# Shaping a minibinder for a DUF2442 protein

An aspartate on a strand of the target offers its negative charge to an approaching binder, with another just two residues along. The target is a DUF2442 domain-containing protein from Prochlorothrix hollandica. All structures and binding effects here are computed, not measured.

Target sequence: MVPSNTLSAADLEAQIDRAERVAQLADAGEPRAQAAHYDRDTDRVVIQLRDGSVFMFPSRLGQGLAGAAAADLARVEVTPSGIGLHWERLDVDLQVPSLLRGIYGTQAWMARLRGDVG

Starting minibinder, 86 residues: MRELSEEELEFLREFVEYLKKRVRRYHEEGPLTPEDVEYLYDIGIEYLYYVVEKKGASLDEEFDRFVKFIGYLVLKKALKELEEEQ

The two are predicted to dock like this:
Amino acid sequence: MVPSNTLSAADLEAQIDRAERVAQLADAGEPRAQAAHYDRDTDRVVIQLRDGSVFMFPSRLGQGLAGAAAADLARVEVTPSGIGLHWERLDVDLQVPSLLRGIYGTQAWMARLRGDVG
Amino acid sequence: MRELSEEELEFLREFVEYLKKRVRRYHEEGPLTPEDVEYLYDIGIEYLYYVVEKKGASLDEEFDRFVKFIGYLVLKKALKELEEEQ
Repeated sequence: MVPSNTLSAADLEAQIDRAERVAQLADAGEPRAQAAHYDRDTDRVVIQLRDGSVFMFPSRLGQGLAGAAAADLARVEVTPSGIGLHWERLDVDLQVPSLLRGIYGTQAWMARLRGDVG
Repeated sequence: MRELSEEELEFLREFVEYLKKRVRRYHEEGPLTPEDVEYLYDIGIEYLYYVVEKKGASLDEEFDRFVKFIGYLVLKKALKELEEEQ
């Protein structure tokens, strides 16, 4: 049985407008990477932001990065906008503005990171 | 949406396959929520422009909007399919 939850023309237009507005807000003041690399000695992803600051996090916090081989972690690329980090070998993507807010993956992943204390 | 060229159709197919792969990849670490659709959508947008740059291409505004819209629908559909597998 195909669900009847099909988007109407108005719903489609509204969702497109919402996505564009969210992207526009992200552009307006969101932090962007100039470069990124993996530091094997400290097991950290290091992000050089365009404003000159540096953000780094232990690789094990990133969803899909925990337990990955150093050679694969080292193959990180920054997207043209500077918003995304891409690991082709691991099929992992992370978002720089999200990382700066402490968000390293899906809600289930984040709940596991936070709930493992209790 | 205007009629798509063969090149545009192949680009769209590749983007859709990428999104499906990411949904499965991120589902491996735990259940996906509707809020995760927004997170994965943003990831998909960054991948879209990454691929456009690698190919040396540019997308007209109409195709760009269409690809993004299709990507969003693909993510919602994939989420529902995974929920049914539980």

The binder's first helix faces those aspartates, Asp91 and Asp93. Its second runs from the target's Gln107 past Gln95 and His86 to Pro80. Each mutant is made from, and compared with, the best design so far, called the reference.

## R25W+Y39F

Q: What happens when binder Arg25 becomes tryptophan and Tyr39 becomes phenylalanine?

A: Computed binding goes down sharply. Arg25 hydrogen-bonds to the backbone of target Gly64 and Leu90, whereas tryptophan only rests against Gly64. The ring at 39 shifts from target Gly105 to Gln95. Losing arginine's bonds and its charge near target Asp91 is a plausible cost, though either swap could be responsible.

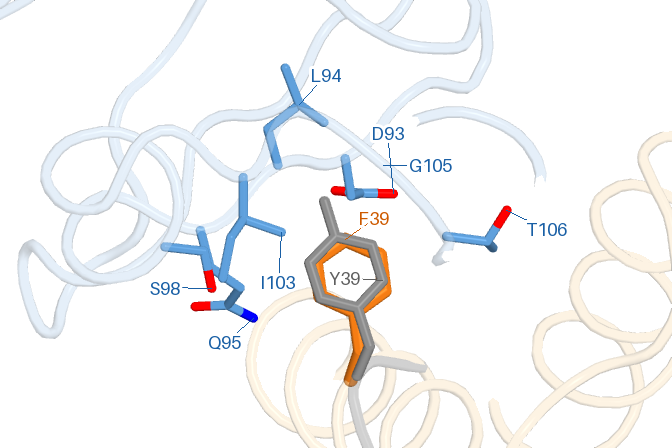
Y39F with target Gln95 and Gly105, showing the old side chain in gray, the new in orange and target residues in blue. Only one of the repeated predictions is pictured each time, with dashes for its possible hydrogen bonds; the description keeps to bonds found in a majority of the models.

## E46Y+L73F

Q: How do aromatic rings fare in place of binder Glu46 and Leu73?

A: Predicted affinity falls steeply. Glu46 hydrogen-bonds to target Thr79 and Ser81; tyrosine lies against Ser81 and Ile83 without those bonds. Phe73 gains contact with target Leu7 and Gln15, but that apparently cannot compensate.

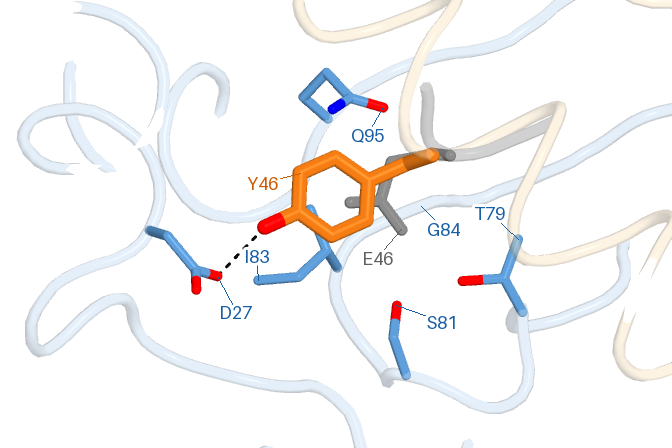
E46Y with target Thr79, Ser81 and Ile83.

## Y18L+Y39N

Q: What if binder Tyr18 becomes leucine and Tyr39 becomes asparagine?

A: The pair is expected to hurt badly. Leucine has no hydroxyl to continue Tyr18's hydrogen bond to target Asp93, and it only grazes that residue. The short Asn39 gives up target Gly105 and finds no lasting partner.

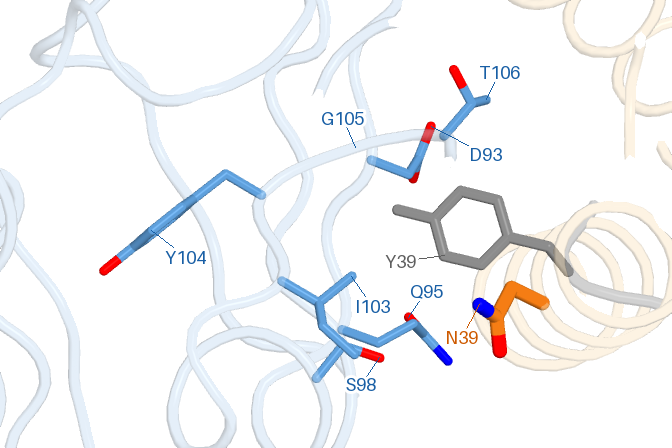
Y39N with target Gln95, Gly105 and Thr106.

## L32R+D42N

Q: Suppose binder Leu32 becomes arginine while Asp42 becomes asparagine?

A: The mutant is far less likely to bind, by the model. In the reference, Leu32 leans on target Thr106 and Asp42 brushes Gln95. The mutant cannot be placed reliably on the target, so there are no new contacts to interpret.

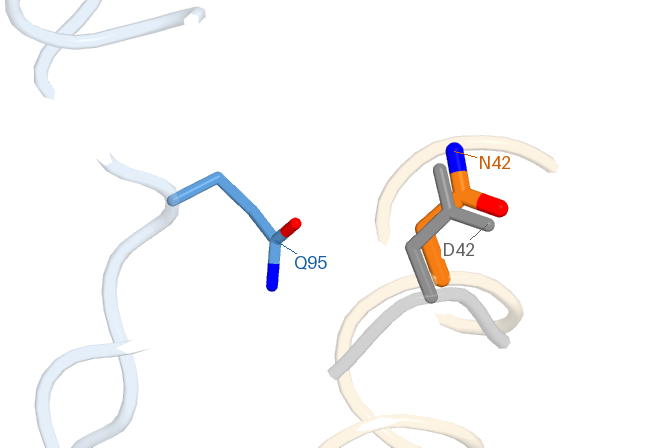
D42N with target Gln95.

## L32F+Y39V

Q: What about phenylalanine for binder Leu32, with valine for Tyr39?

A: Computed binding goes down a long way. The original residues cover neighboring target positions, Thr106 and Gly105. Enlarging one side chain and shrinking the other may spoil the fit to this loop, but the mutant's placement is too uncertain to tell.

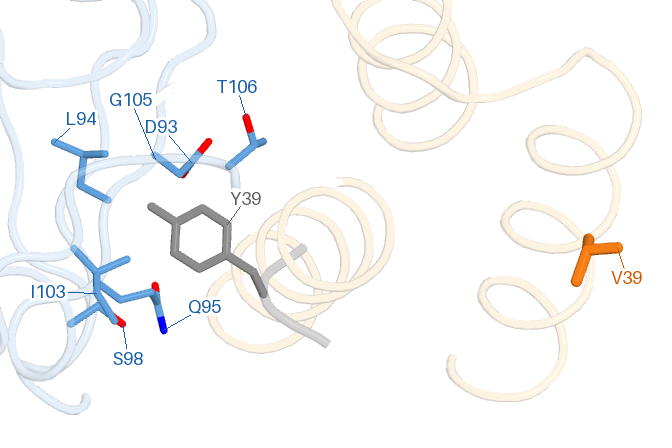
Y39V, with the mutant overlaid on the reference pose, beside target Gln95, Gly105 and Thr106.

## Y41L+E61A

Q: What follows from turning binder Tyr41 into leucine and Glu61 into alanine?

A: Predicted affinity rises, and this mutant becomes the reference. Neither position contacts the target steadily, before or after, so the effect is presumably indirect. Elsewhere, binder Tyr49 gains target Pro80 and binder Glu29 gains target Ala108. Binder Arg25 trades its hydrogen bond to the target backbone at Gly64 for one at Asp91. Neither swap can be credited alone.

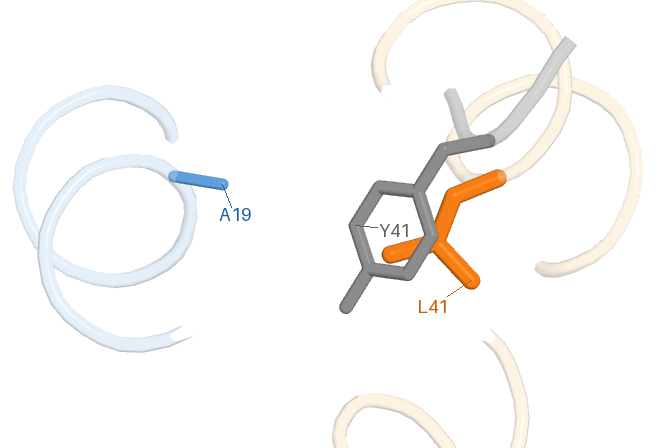
Y41L with target Ala19.

## E29A+L73V

Q: How does the new reference respond to alanine for its Glu29 and valine for its Leu73?

A: Computed binding goes down. Alanine still touches target Trp109, and its backbone hydrogen-bonds to Arg112, but Glu29's salt bridge to that arginine and its contact with Ala108 are gone. Position 73 has no lasting target contact either way, making the lost charge pair the more visible suspect.

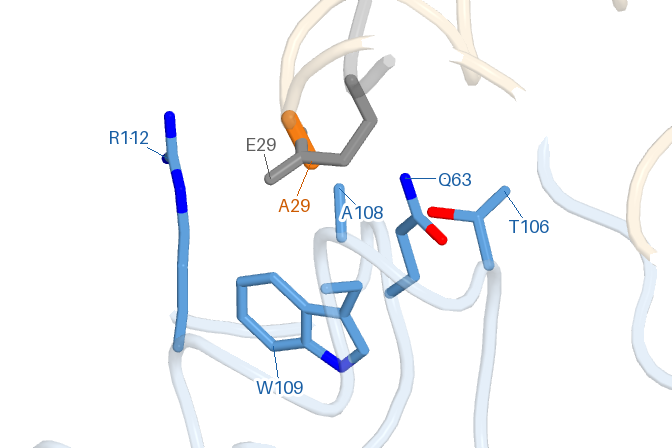
E29A with target Ala108, Trp109 and Arg112.

## Y39F+Y49R

Q: What if binder Tyr39 becomes phenylalanine and Tyr49 becomes arginine?

A: These swaps are expected to hurt greatly. Phe39 keeps target Gly105 but loses Gln95, which tyrosine also reaches in this reference. Arg49 leaves target Pro80. Aromatic faces sit well against proline rings, so that loss may add to any cost of removing the hydroxyl at 39.

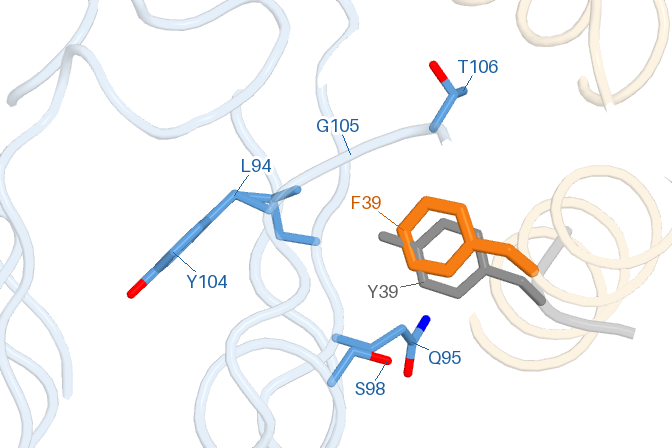
Y39F with target Gln95, Ser98 and Gly105.

## D42N+Y49E

Q: Binder Asp42 becomes asparagine and Tyr49 becomes glutamate: what does relocating a negative charge do?

A: Predicted affinity falls. Asn42 skims target Gln95 much as aspartate does, while Glu49 hardly reaches target Pro80. Binder Arg22 also loses its salt bridge to target Asp91, so the cost may extend beyond the missing ring.

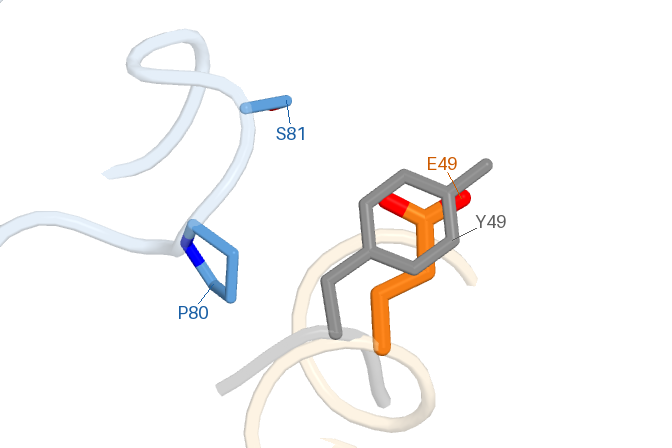
Y49E with target Pro80 and Ser81.

## R25Y+Y39N

Q: Where does tyrosine for binder Arg25, with asparagine for Tyr39, lead?

A: By the model, this mutant is much less likely to bind. Tyr25 hydrogen-bonds to the target backbone at Gly64 instead of Asp91 and brings no positive charge to that acidic area. Asn39 loses target Gln95 and Gly105, probably because it lacks the ring's reach.

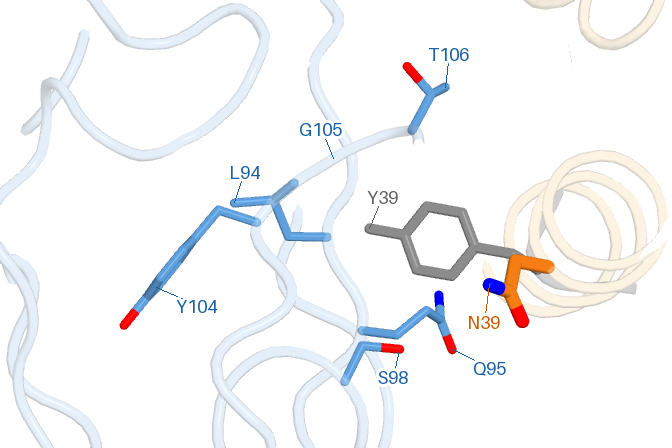
Y39N with target Gln95, Tyr104 and Gly105.

## E29D+Y47E

Q: What happens if binder Glu29 shortens to aspartate and Tyr47 becomes glutamate?

A: Computed binding goes down markedly. Asp29 keeps the salt bridge to target Arg112 and hydrogen-bonds to Gln63, but no longer lies against Ala108 and Trp109. Glu47 loses the tyrosine's contact with target His86. Polar bonds seem unable to replace the lost packing.

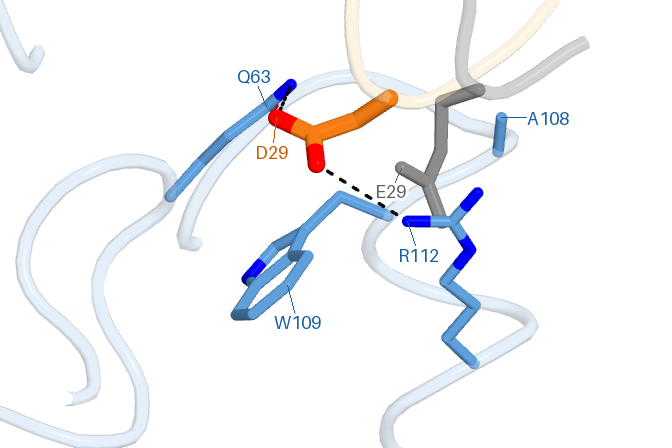
E29D with target Gln63, Trp109 and Arg112.

## Y39L+E53R

Q: How does leucine for binder Tyr39 fare alongside arginine for Glu53?

A: The combination is expected to hurt. Leucine holds target Gln95 but not Gly105. Arg53 meets target Pro80 as glutamate does, yet binder Tyr49 slips off that proline. Thinner coverage of either patch could explain the result.

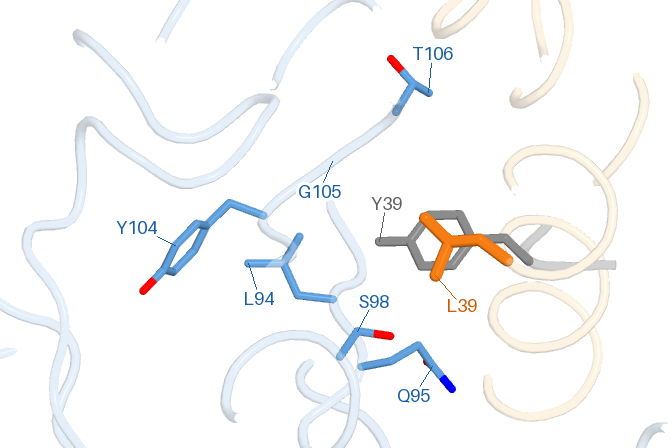
Y39L with target Gln95 and Gly105.

## I43L+E46D

Q: What do two conservative swaps, binder Ile43 to leucine and Glu46 to aspartate, bring?

A: Predicted affinity falls sharply. Leu43 still meets target Asp93 and Gln95. Asp46 still hydrogen-bonds to target Thr79 and Ser81, but loses Ile83 and Gly84. Contacts also shift along the first helix, so perhaps the shorter acid or the altered branching changes how the binder sits.

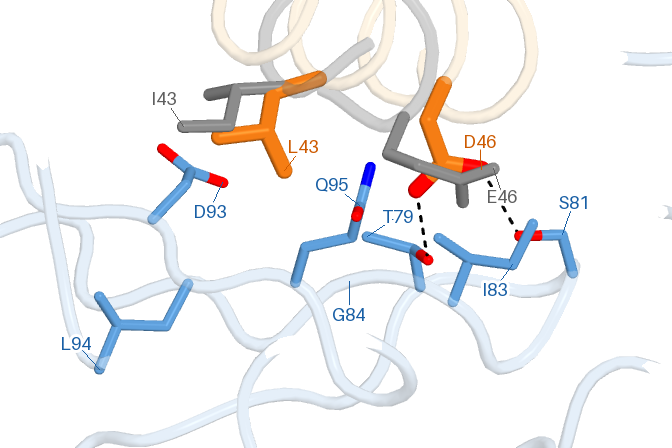
I43L+E46D with target Thr79, Ser81, Ile83, Gly84, Asp93 and Gln95.

## R22K+L41H

Q: Suppose binder Arg22 becomes lysine and Leu41 becomes histidine?

A: Computed binding goes up, and both swaps join E61A in the new reference. Lys22 keeps the salt bridge and backbone hydrogen bond to target Asp91, though it drops arginine's bridge to Asp93. His41, like leucine, has no lasting target contact, but its neighbor Asp42 now settles against target Gln95. These contacts do not clearly explain the gain or assign it to one swap.

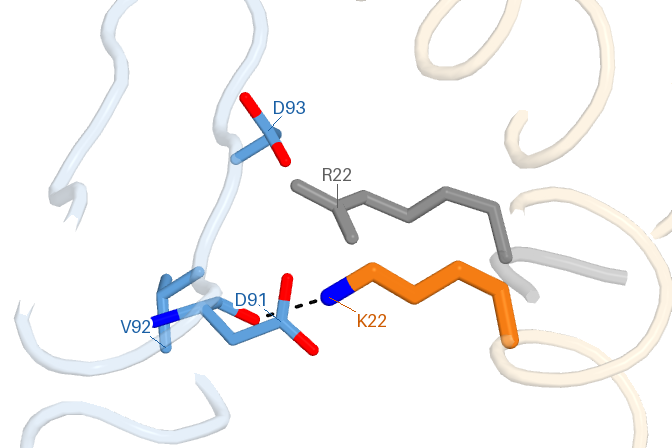
R22K with target Asp91, Val92 and Asp93.

## Y49E+K68S

Q: On this reference, what comes of glutamate for binder Tyr49 and serine for Lys68?

A: The model makes this mutant less likely to bind. Glu49 only grazes target Pro80 and Ser81, and position 68 has no steady partner on the target either way. Y49E has now fared worse with different companion swaps, which suggests that the ring against Pro80 matters.

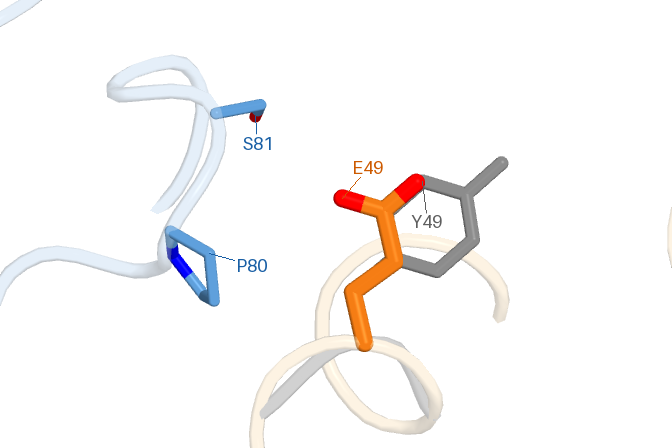
Y49E, with the old binder overlaid on the new pose, beside target Pro80 and Ser81.

## D36S+I43V

Q: What is the effect of trimming binder Asp36 to serine and Ile43 to valine?

A: It is expected to hurt severely. Ser36 retains target Thr106 but loses Asp36's packing on Gln107 and the hydrogen bond to its backbone. A new bond from binder Thr33 to that glutamine apparently does not compensate. Val43 keeps target Asp93 and Gln95, although it may fill the space less well.

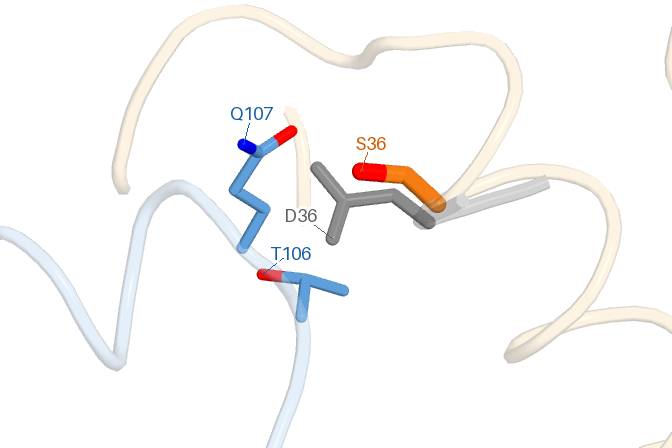
D36S, with the old binder overlaid on the new pose, beside target Thr106 and Gln107.

## Y47W+E53L

Q: What if binder Tyr47 grows to tryptophan and Glu53 becomes leucine?

A: Predicted affinity falls a long way. Despite its size, Trp47 scarcely meets target His86, where tyrosine sits closely. Leu53 keeps target Pro80, but binder Tyr49 loses it, and binder Asp42 loses target Gln95. The bulkier ring may unsettle the second helix, though the leucine could contribute.

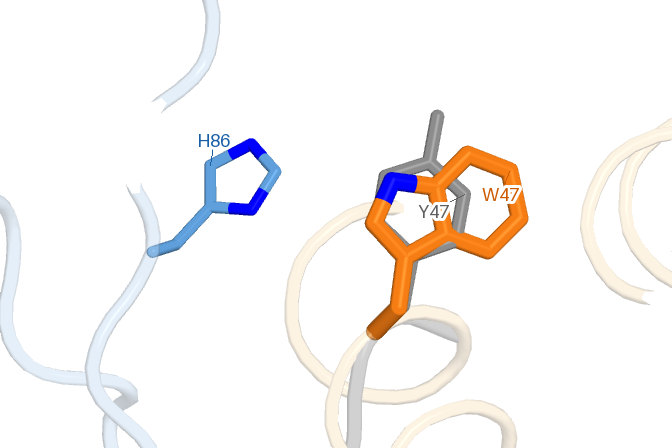
Y47W, with the old binder overlaid on the new pose, beside target His86.

## R22K+Y41H+E61A

The best design overall carries these three swaps from the start. Its predicted binding is far better than the starting design's, and its interface is modelled with confidence.

Final sequence: MRELSEEELEFLREFVEYLKKKVRRYHEEGPLTPEDVEYLHDIGIEYLYYVVEKKGASLDAEFDRFVKFIGYLVLKKALKELEEEQ

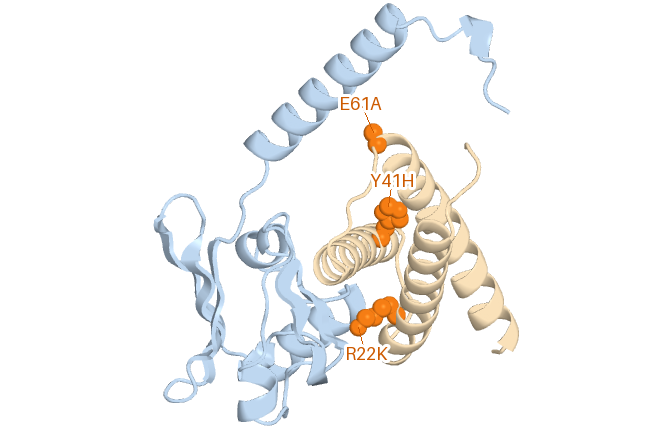
The final complex, with the target in pale blue, the binder in pale orange and the side chains of R22K+Y41H+E61A as orange spheres.

On the first helix, the predictions favor complementary charges: binder Lys21, Lys22 and Arg25 around target Asp91, and binder Glu29 opposite target Arg112. Binder Tyr18 supplies a hydroxyl for target Asp93.

On the second helix, they favor acids that accept hydrogen bonds, with Asp36 at the backbone of target Gln107 and the longer Glu46 at target Thr79 and Ser81. Between them, Ile43 covers target Asp93 and Gln95. Binder tyrosines provide broad contact: Tyr39 on target Gln95 and Gly105, Tyr47 and Tyr50 on target His86, and Tyr49 on target Pro80.

Because the swaps come in pairs, preferences at single positions remain inferences. The predicted gains come with changes outside the contact surface and a swap that keeps its positive charge. The predictions argue against replacing the tyrosines at 39, 47 and 49, putting aromatics at 25 or 46, and shortening or neutralizing the acids at 29, 36 and 46.